A nanobody against a bacterial thioredoxin

This site poses a problem of mixed chemistry: a binder has to cover leucines, valines and an isoleucine while accommodating the charged side chains and backbone groups around them. The surface, formed by helices, a loop and a bit of strand, belongs to thioredoxin from a Candidatus Nealsonbacteria bacterium. All structures and binding outcomes here came from prediction, and none was measured.

The target: MLEFNSQNFEEEVLRNGKLVLVNFWRPGCKPCLVIEPIIEEVAKKFEGRVEVGNFNIMENPEIAQKYKIPATPTLIIFKNGKPIEKAVGLRLKQVLIDKINSLL

The starting nanobody: QVQLVETGGGLVQAGGSLRLSCAASGNIRSIAIMGWFRQAPGKQRELVAAIDDAGNTEYADSVKGRFTISRDNTKGSVYLQMNSLKPEDTAVYYCAALVILPSGRAEEYWGRGTQVTVSS

Backbone model:
Amino acid sequence: MLEFNSQNFEEEVLRNGKLVLVNFWRPGCKPCLVIEPIIEEVAKKFEGRVEVGNFNIMENPEIAQKYKIPATPTLIIFKNGKPIEKAVGLRLKQVLIDKINSLL
Amino acid sequence: QVQLVETGGGLVQAGGSLRLSCAASGNIRSIAIMGWFRQAPGKQRELVAAIDDAGNTEYADSVKGRFTISRDNTKGSVYLQMNSLKPEDTAVYYCAALVILPSGRAEEYWGRGTQVTVSS
Repeated sequence: MLEFNSQNFEEEVLRNGKLVLVNFWRPGCKPCLVIEPIIEEVAKKFEGRVEVGNFNIMENPEIAQKYKIPATPTLIIFKNGKPIEKAVGLRLKQVLIDKINSLL
Repeated sequence: QVQLVETGGGLVQAGGSLRLSCAASGNIRSIAIMGWFRQAPGKQRELVAAIDDAGNTEYADSVKGRFTISRDNTKGSVYLQMNSLKPEDTAVYYCAALVILPSGRAEEYWGRGTQVTVSS
């Protein structure tokens, strides 16, 4: 699991040649605690093929505004610097796996 | 410990309707998400519809306007009303849930599936 922030977002997310799944979260978000182990399992399953990491919106609110994060958790899949999938709220692990496979 | 059981599948002519039901049982604290997936022979399993505990829904594009998901939080049940059925809706339909156990841990559970066959 990578940690994304405003300092590395351009290089690690936008300029990445792989699909990048970003988990936008904040402290105090109970459903964020529920999805975190799910995202970790997804990261492990796609190790080497998809980059997966967390982004704390409270530390970097300008990026949260740019990508219109309405609530946490929100998942965004980036491809070639563009957000191509956005999911607000909890998701089943298998939904995430199936979506990623369709985009590879 | 947790089980999901689907009912309501069967054979129906094109243009017809079916209603699927899924009941969750076992040692459950709460259910965060319930949903329906389907798999046709030789194809990958796909999401059909999902609903969270606040009533927010998500649908596959192929079923929007024809299928309706609902849930009964008091029974731990989820339903899929399938209208205007087409032969391409033929598949095994699976219920799935993200369950919060009494420990507070979230676990994903799947039913055994129910066959839906739509004839022309």

Numbering is sequential along each chain, with no antibody scheme applied. Each mutant was made from, and compared with, the best design so far, which I call the working design.

Under I33T and A97K, predicted affinity fell sharply. I33, in CDR1, had packed against target L90 and R91, while A97, in CDR3, grazed target L92. The mutant could not be placed reliably, perhaps because both substitutions brought polar groups up to leucines.

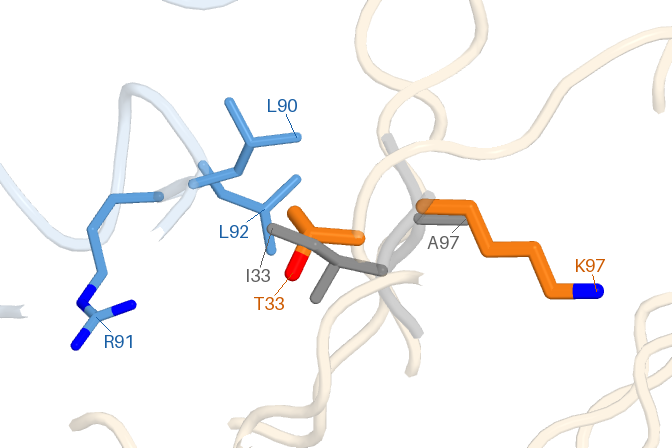
I33T and A97K near target L90, R91 and L92, with old side chains gray, new ones orange and target residues blue. Here and below, any dashes link polar atoms that lie close in one sampled model; some don't hold up in repeat predictions, and the text doesn't count them.

For R29S with L98Q, the computed result was a large loss. R29 in CDR1 had no steady contact, but L98 in CDR3 had rested on target I38. No convincing pose emerged, and glutamine may have covered that isoleucine poorly.

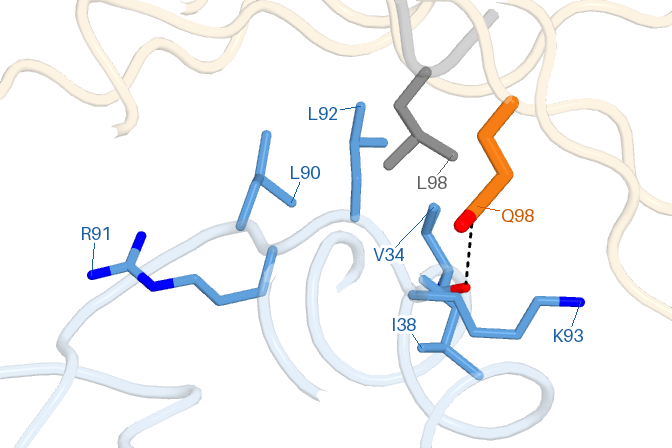
L98Q with target V34, I38 and L90 to K93.

Incorporating I33K and E108T greatly reduced modelled affinity. Besides putting a charge beside target R91, this removed the CDR3 glutamate that packed on target L92 and K93 and hydrogen-bonded to the backbone of K93 and Q94. Either could explain the lack of a dependable pose.

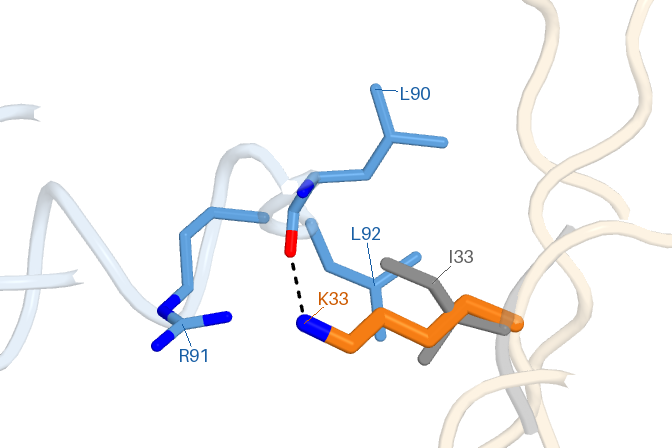
I33K beside target L90, R91 and L92.

E58S and L98H strengthened predicted binding greatly, and this mutant became the working design. In CDR2, E58 had formed a salt bridge with target R91; the smaller serine instead packed on target G89 and L90 and hydrogen-bonded to the L90 backbone. H98 kept the contact with target I38.

The pose also shifted. I33 left target L90 and R91 for V34, framework L47 met target R91, and framework Q44 bonded to the backbone of target D98, while R45 lost its hydrogen bond to target Q94. I suspect serine let the target loop sit closer, though the two substitutions cannot be separated.

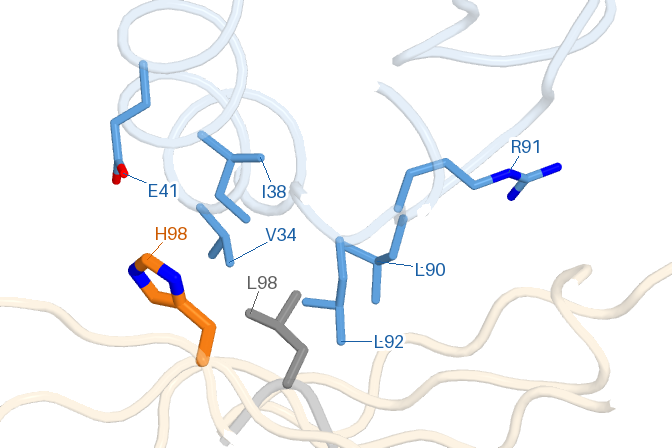
L98H among target V34, I38, E41 and L90 to L92.

Given A50V and A97V, expected binding dropped steeply. A50, in CDR2, had packed on target L90, and A97 lay at the edge of target L92. No trustworthy complex was found, suggesting little room for branching at one or both positions.

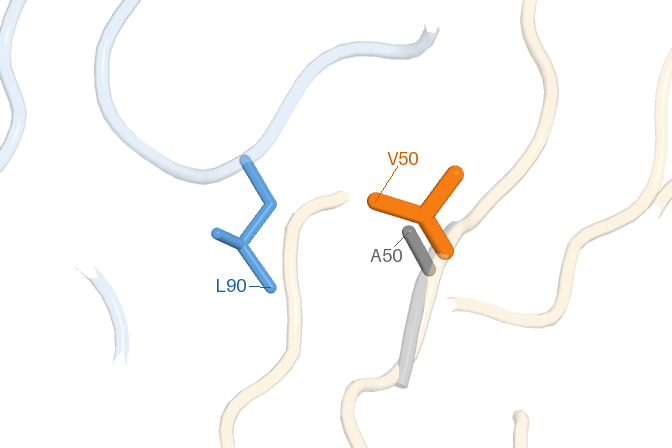
A50V next to target L90.

A50L and S58R left a much weaker predicted binder, with no settled pose. Both enlarged small residues lying against target L90, and arginine also gave up the hydroxyl that could bond to its backbone. Crowding seems plausible.

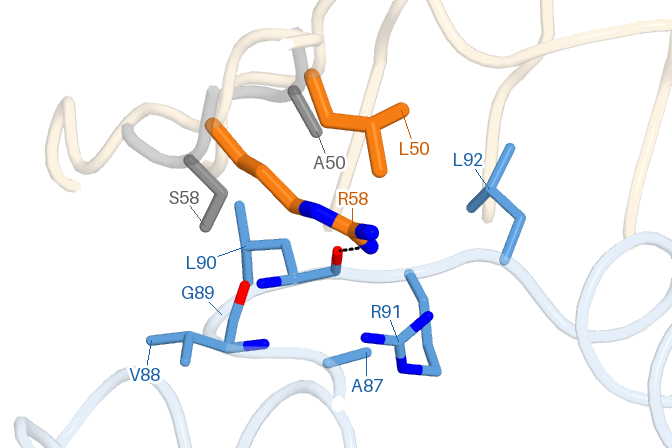
S58R and A50L along target A87 to L92.

Under D52M and H98W, computed affinity went far down. D52, in CDR2, had only brushed target P31, V34 and L90, while H98 sat on target I38. The binding mode became uncertain, so the added hydrophobic bulk may not have fitted.

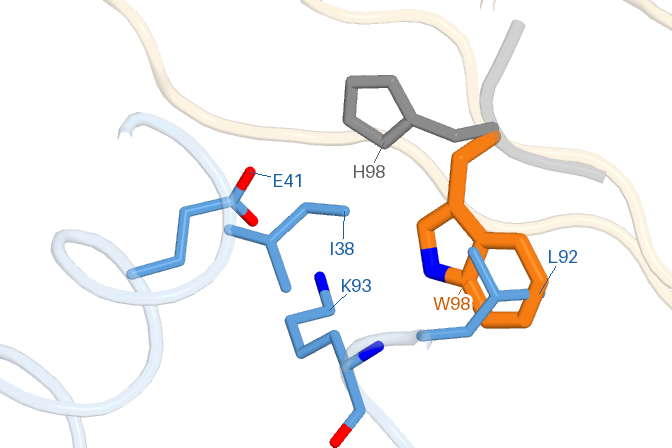
H98W laid onto the earlier pose, with target I38, E41, L92 and K93.

For I33Y with E108L, the prediction was a heavy loss. I33 had by now been resting on target V34 and L92, where tyrosine would need more space, and leucine could not replace the hydrogen bonds of E108. The model offered no reliable arrangement.

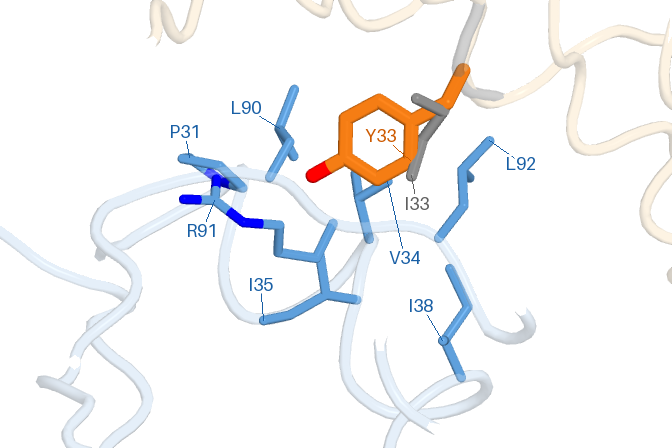
I33Y laid onto the earlier pose, near target V34, I38, L90 and L92.

Incorporating I33A and D52N cut predicted affinity severely. Alanine removed most of the side chain that touched target V34 and L92, and asparagine neutralized a lightly contacting aspartate. Lost packing is my guess, but there was no credible pose to check it against.

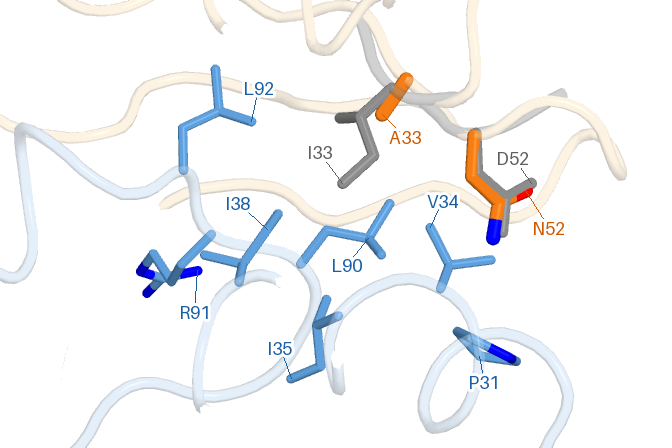
I33A and D52N laid onto the earlier pose, near target P31, V34, L90 and L92.

A97F and H98F weakened modelled binding greatly. The nanobody adopted a different pose, with F98 on target P31, V34 and L90 instead of I38. Position 97 lost even its slight touch on target L92. The two rings were apparently ill suited to the previous orientation.

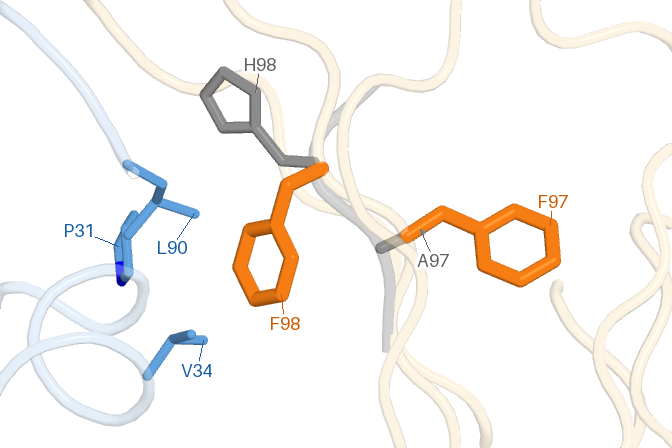
H98F and A97F with target P31, V34 and L90, the old binder laid onto the new pose.

Given I33F and I51L, predicted binding fell a long way, and the complex was poorly defined. I51, in CDR2, had scarcely reached target L90. The ring replacing I33 against target V34 and L92 is the easier suspect, although the leucine could have altered CDR2.

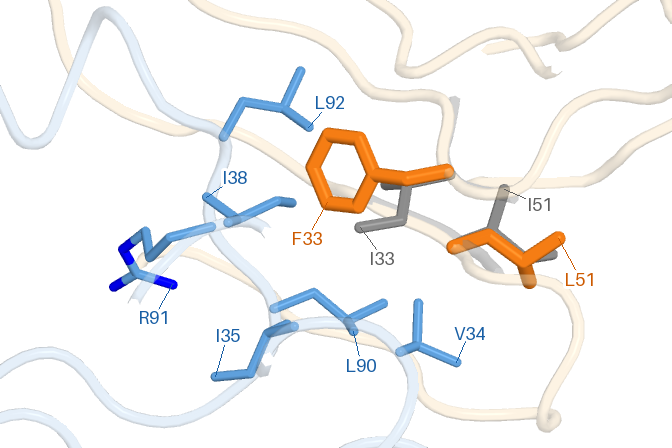
I33F and I51L laid onto the earlier pose, near target V34, I38, L90 and L92.

D52H and S58D left a far poorer binder in the prediction. One placed a ring near target P31 and V34, and the other put a carboxylate where serine had met the target L90 backbone. With no firm pose, the cause stayed open.

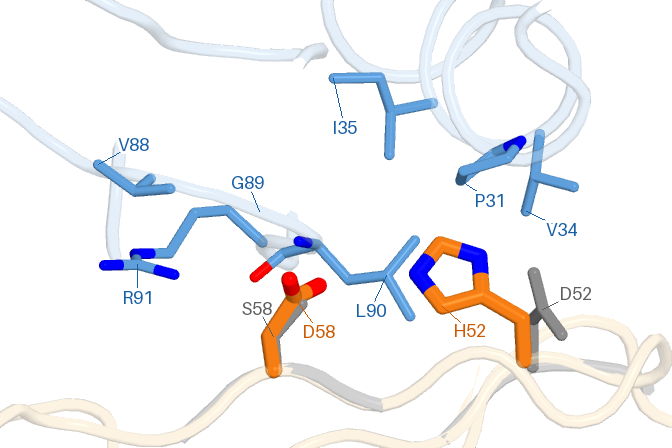
S58D and D52H laid onto the earlier pose, with target P31, V34 and V88 to R91.

Under D52W and A96F, expected affinity plunged. D52 had been on the fringe of target P31, V34 and L90, and A96, in CDR3, on that of target L92. The mutant found no clear placement; light contact need not mean room for an aromatic ring.

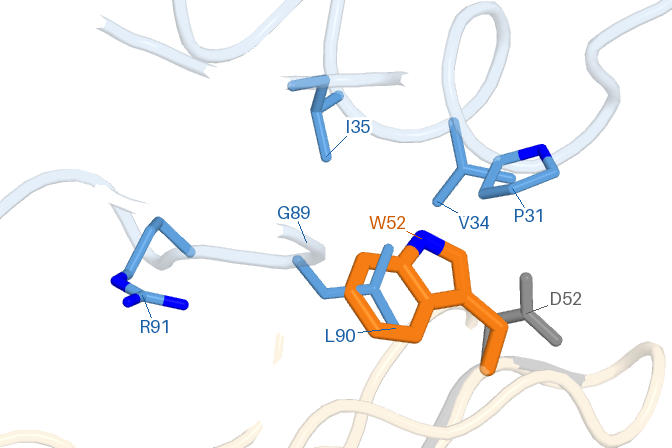
D52W laid onto the earlier pose, near target P31, V34 and L90.

For I51R with E108Q, the computed outcome was a large loss, without an interpretable pose. Glutamine kept the size of E108 but not its charge, which probably suited the backbone NH groups of target K93 and Q94. The arginine, replacing a residue barely reaching target L90, could also have disturbed the nanobody's fold.

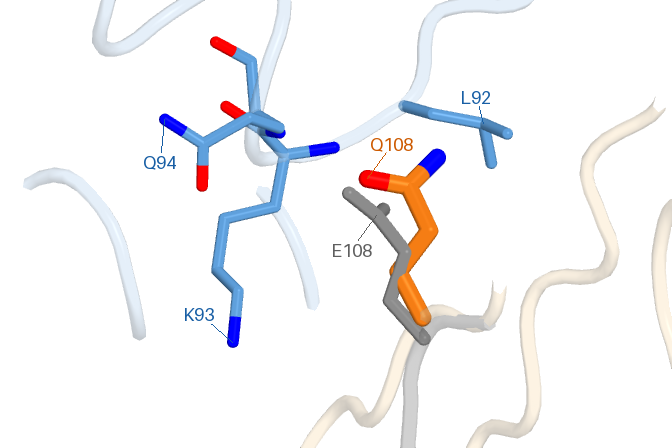
E108Q laid onto the earlier pose, beside target L92, K93 and Q94.

Incorporating H98R and E107K raised predicted affinity, and this became the working design. R98 still packed on target I38 and added a salt bridge to target E41, while framework W110 gained contact with target L92. Arginine seems well matched here, with a hydrocarbon stem for the isoleucine and a charged tip for the glutamate. Position 107, in CDR3, made no steady contact before or after, though an electrostatic contribution cannot be excluded.

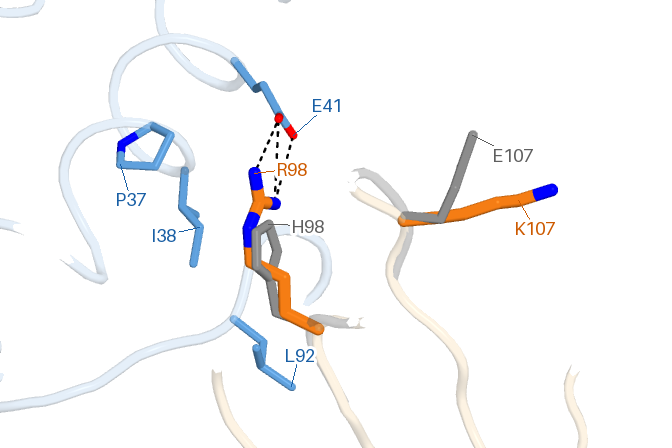
H98R and E107K with target P37, I38, E41 and L92.

N56D and S58D weakened predicted binding substantially. N56, in CDR2, had packed on target P31, whereas D56 only skimmed target K30, P31 and L90. D58 retained the serine's contacts, including the backbone hydrogen bond. The contacts hardly explain so large a loss, though partly burying new charges may have been costly.

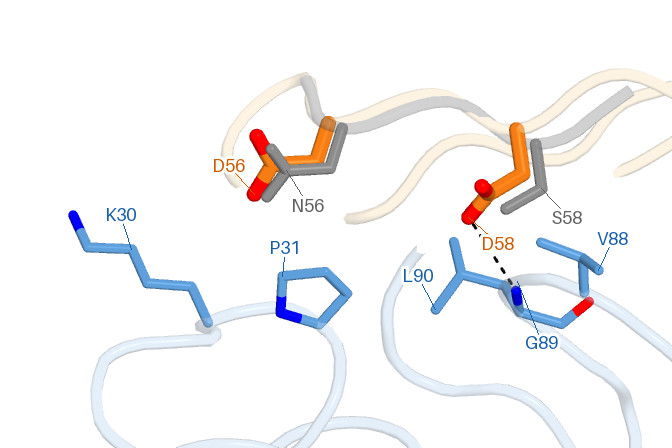
S58D and N56D with target K30, P31 and V88 to L90.

Given I33F and S58T, modelled binding dropped markedly. F33 added target I38 and L90 to the isoleucine's partners, V34 and L92. However, T58 touched only target G89, losing the backbone bond, and A50 came off target L90. Broader packing apparently did not make up for a looser hold on the loop.

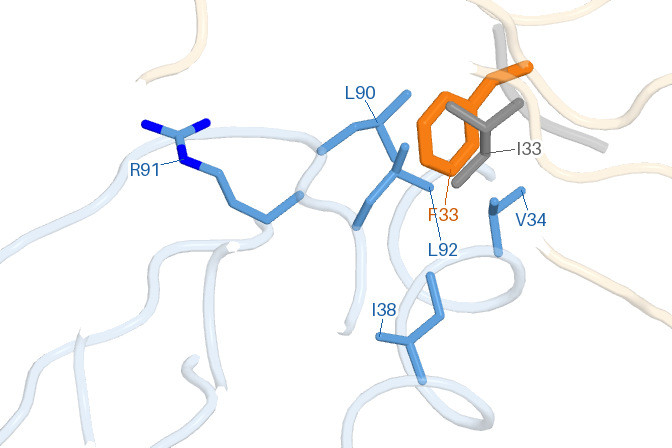
I33F among target V34, I38, L90, R91 and L92.

S58D and R98L left a much weaker computed binder. L98 kept target I38 but lost the bridge to E41, and D58 made no lasting contact. As the pose shifted, I33 returned from target V34 to L90 and R91, F37 reached target Q94, and L47 and A50 lost their partners. This looked like a partial return to the starting arrangement.

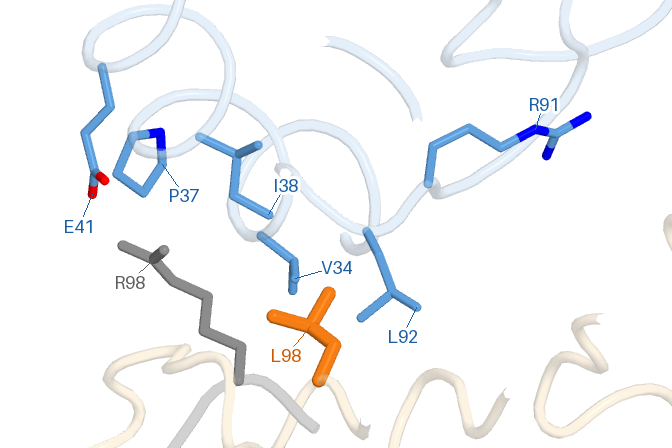
R98L with target V34, P37, I38, E41, R91 and L92.

Under D52F and E108I, predicted affinity went steeply down, and no secure pose remained. D52 had come to pack on target V34 and L90, where a ring may have been too large. Isoleucine could not supply the bonds that E108 made to the target backbone.

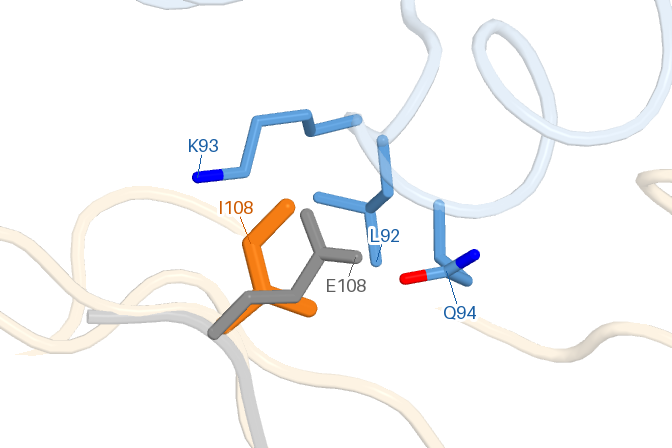
E108I laid onto the earlier pose, beside target L92, K93 and Q94.

The best design overall carried E58S, L98R and E107K. It had a confidently modelled interface and was predicted to bind far better than the start.

Its sequence: QVQLVETGGGLVQAGGSLRLSCAASGNIRSIAIMGWFRQAPGKQRELVAAIDDAGNTSYADSVKGRFTISRDNTKGSVYLQMNSLKPEDTAVYYCAARVILPSGRAKEYWGRGTQVTVSS

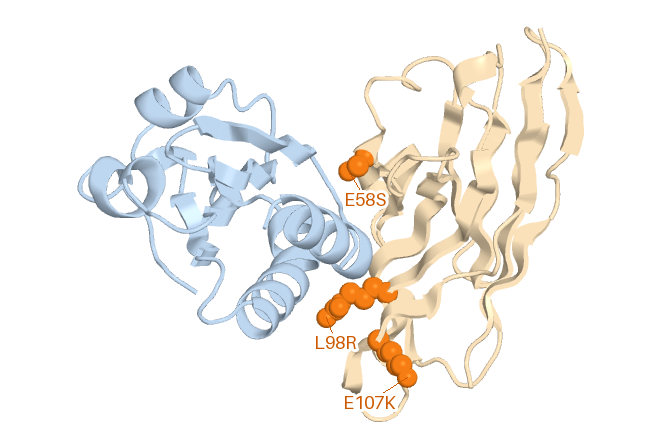
The whole final complex, with the target pale blue, the binder pale orange and side chains that differ from the start as orange spheres.

The predictions favored a binder that combined close nonpolar packing with hydrogen bonds to the target backbone. That meant a small serine at 58 against target G89 and L90, a glutamate at 108 for the backbone of target K93 and Q94, and an arginine at 98 spanning target I38 and E41. A medium aliphatic residue, I33, covered target V34 and L92, while compact A50, D52 and N56 lined target L90, V34 and P31. The framework mattered too, with F37 and W110 on target L92 and V95, L47 on target R91, and Q44 bonding to target D98 and K99.

The predictions disfavored aromatic rings at 33 and 52, phenylalanine or tryptophan at 98, enlarging the alanines at 50, 96 and 97, aspartate at 58, and every replacement tried for E108. Since all substitutions came in pairs, these preferences remain inferences about any single position.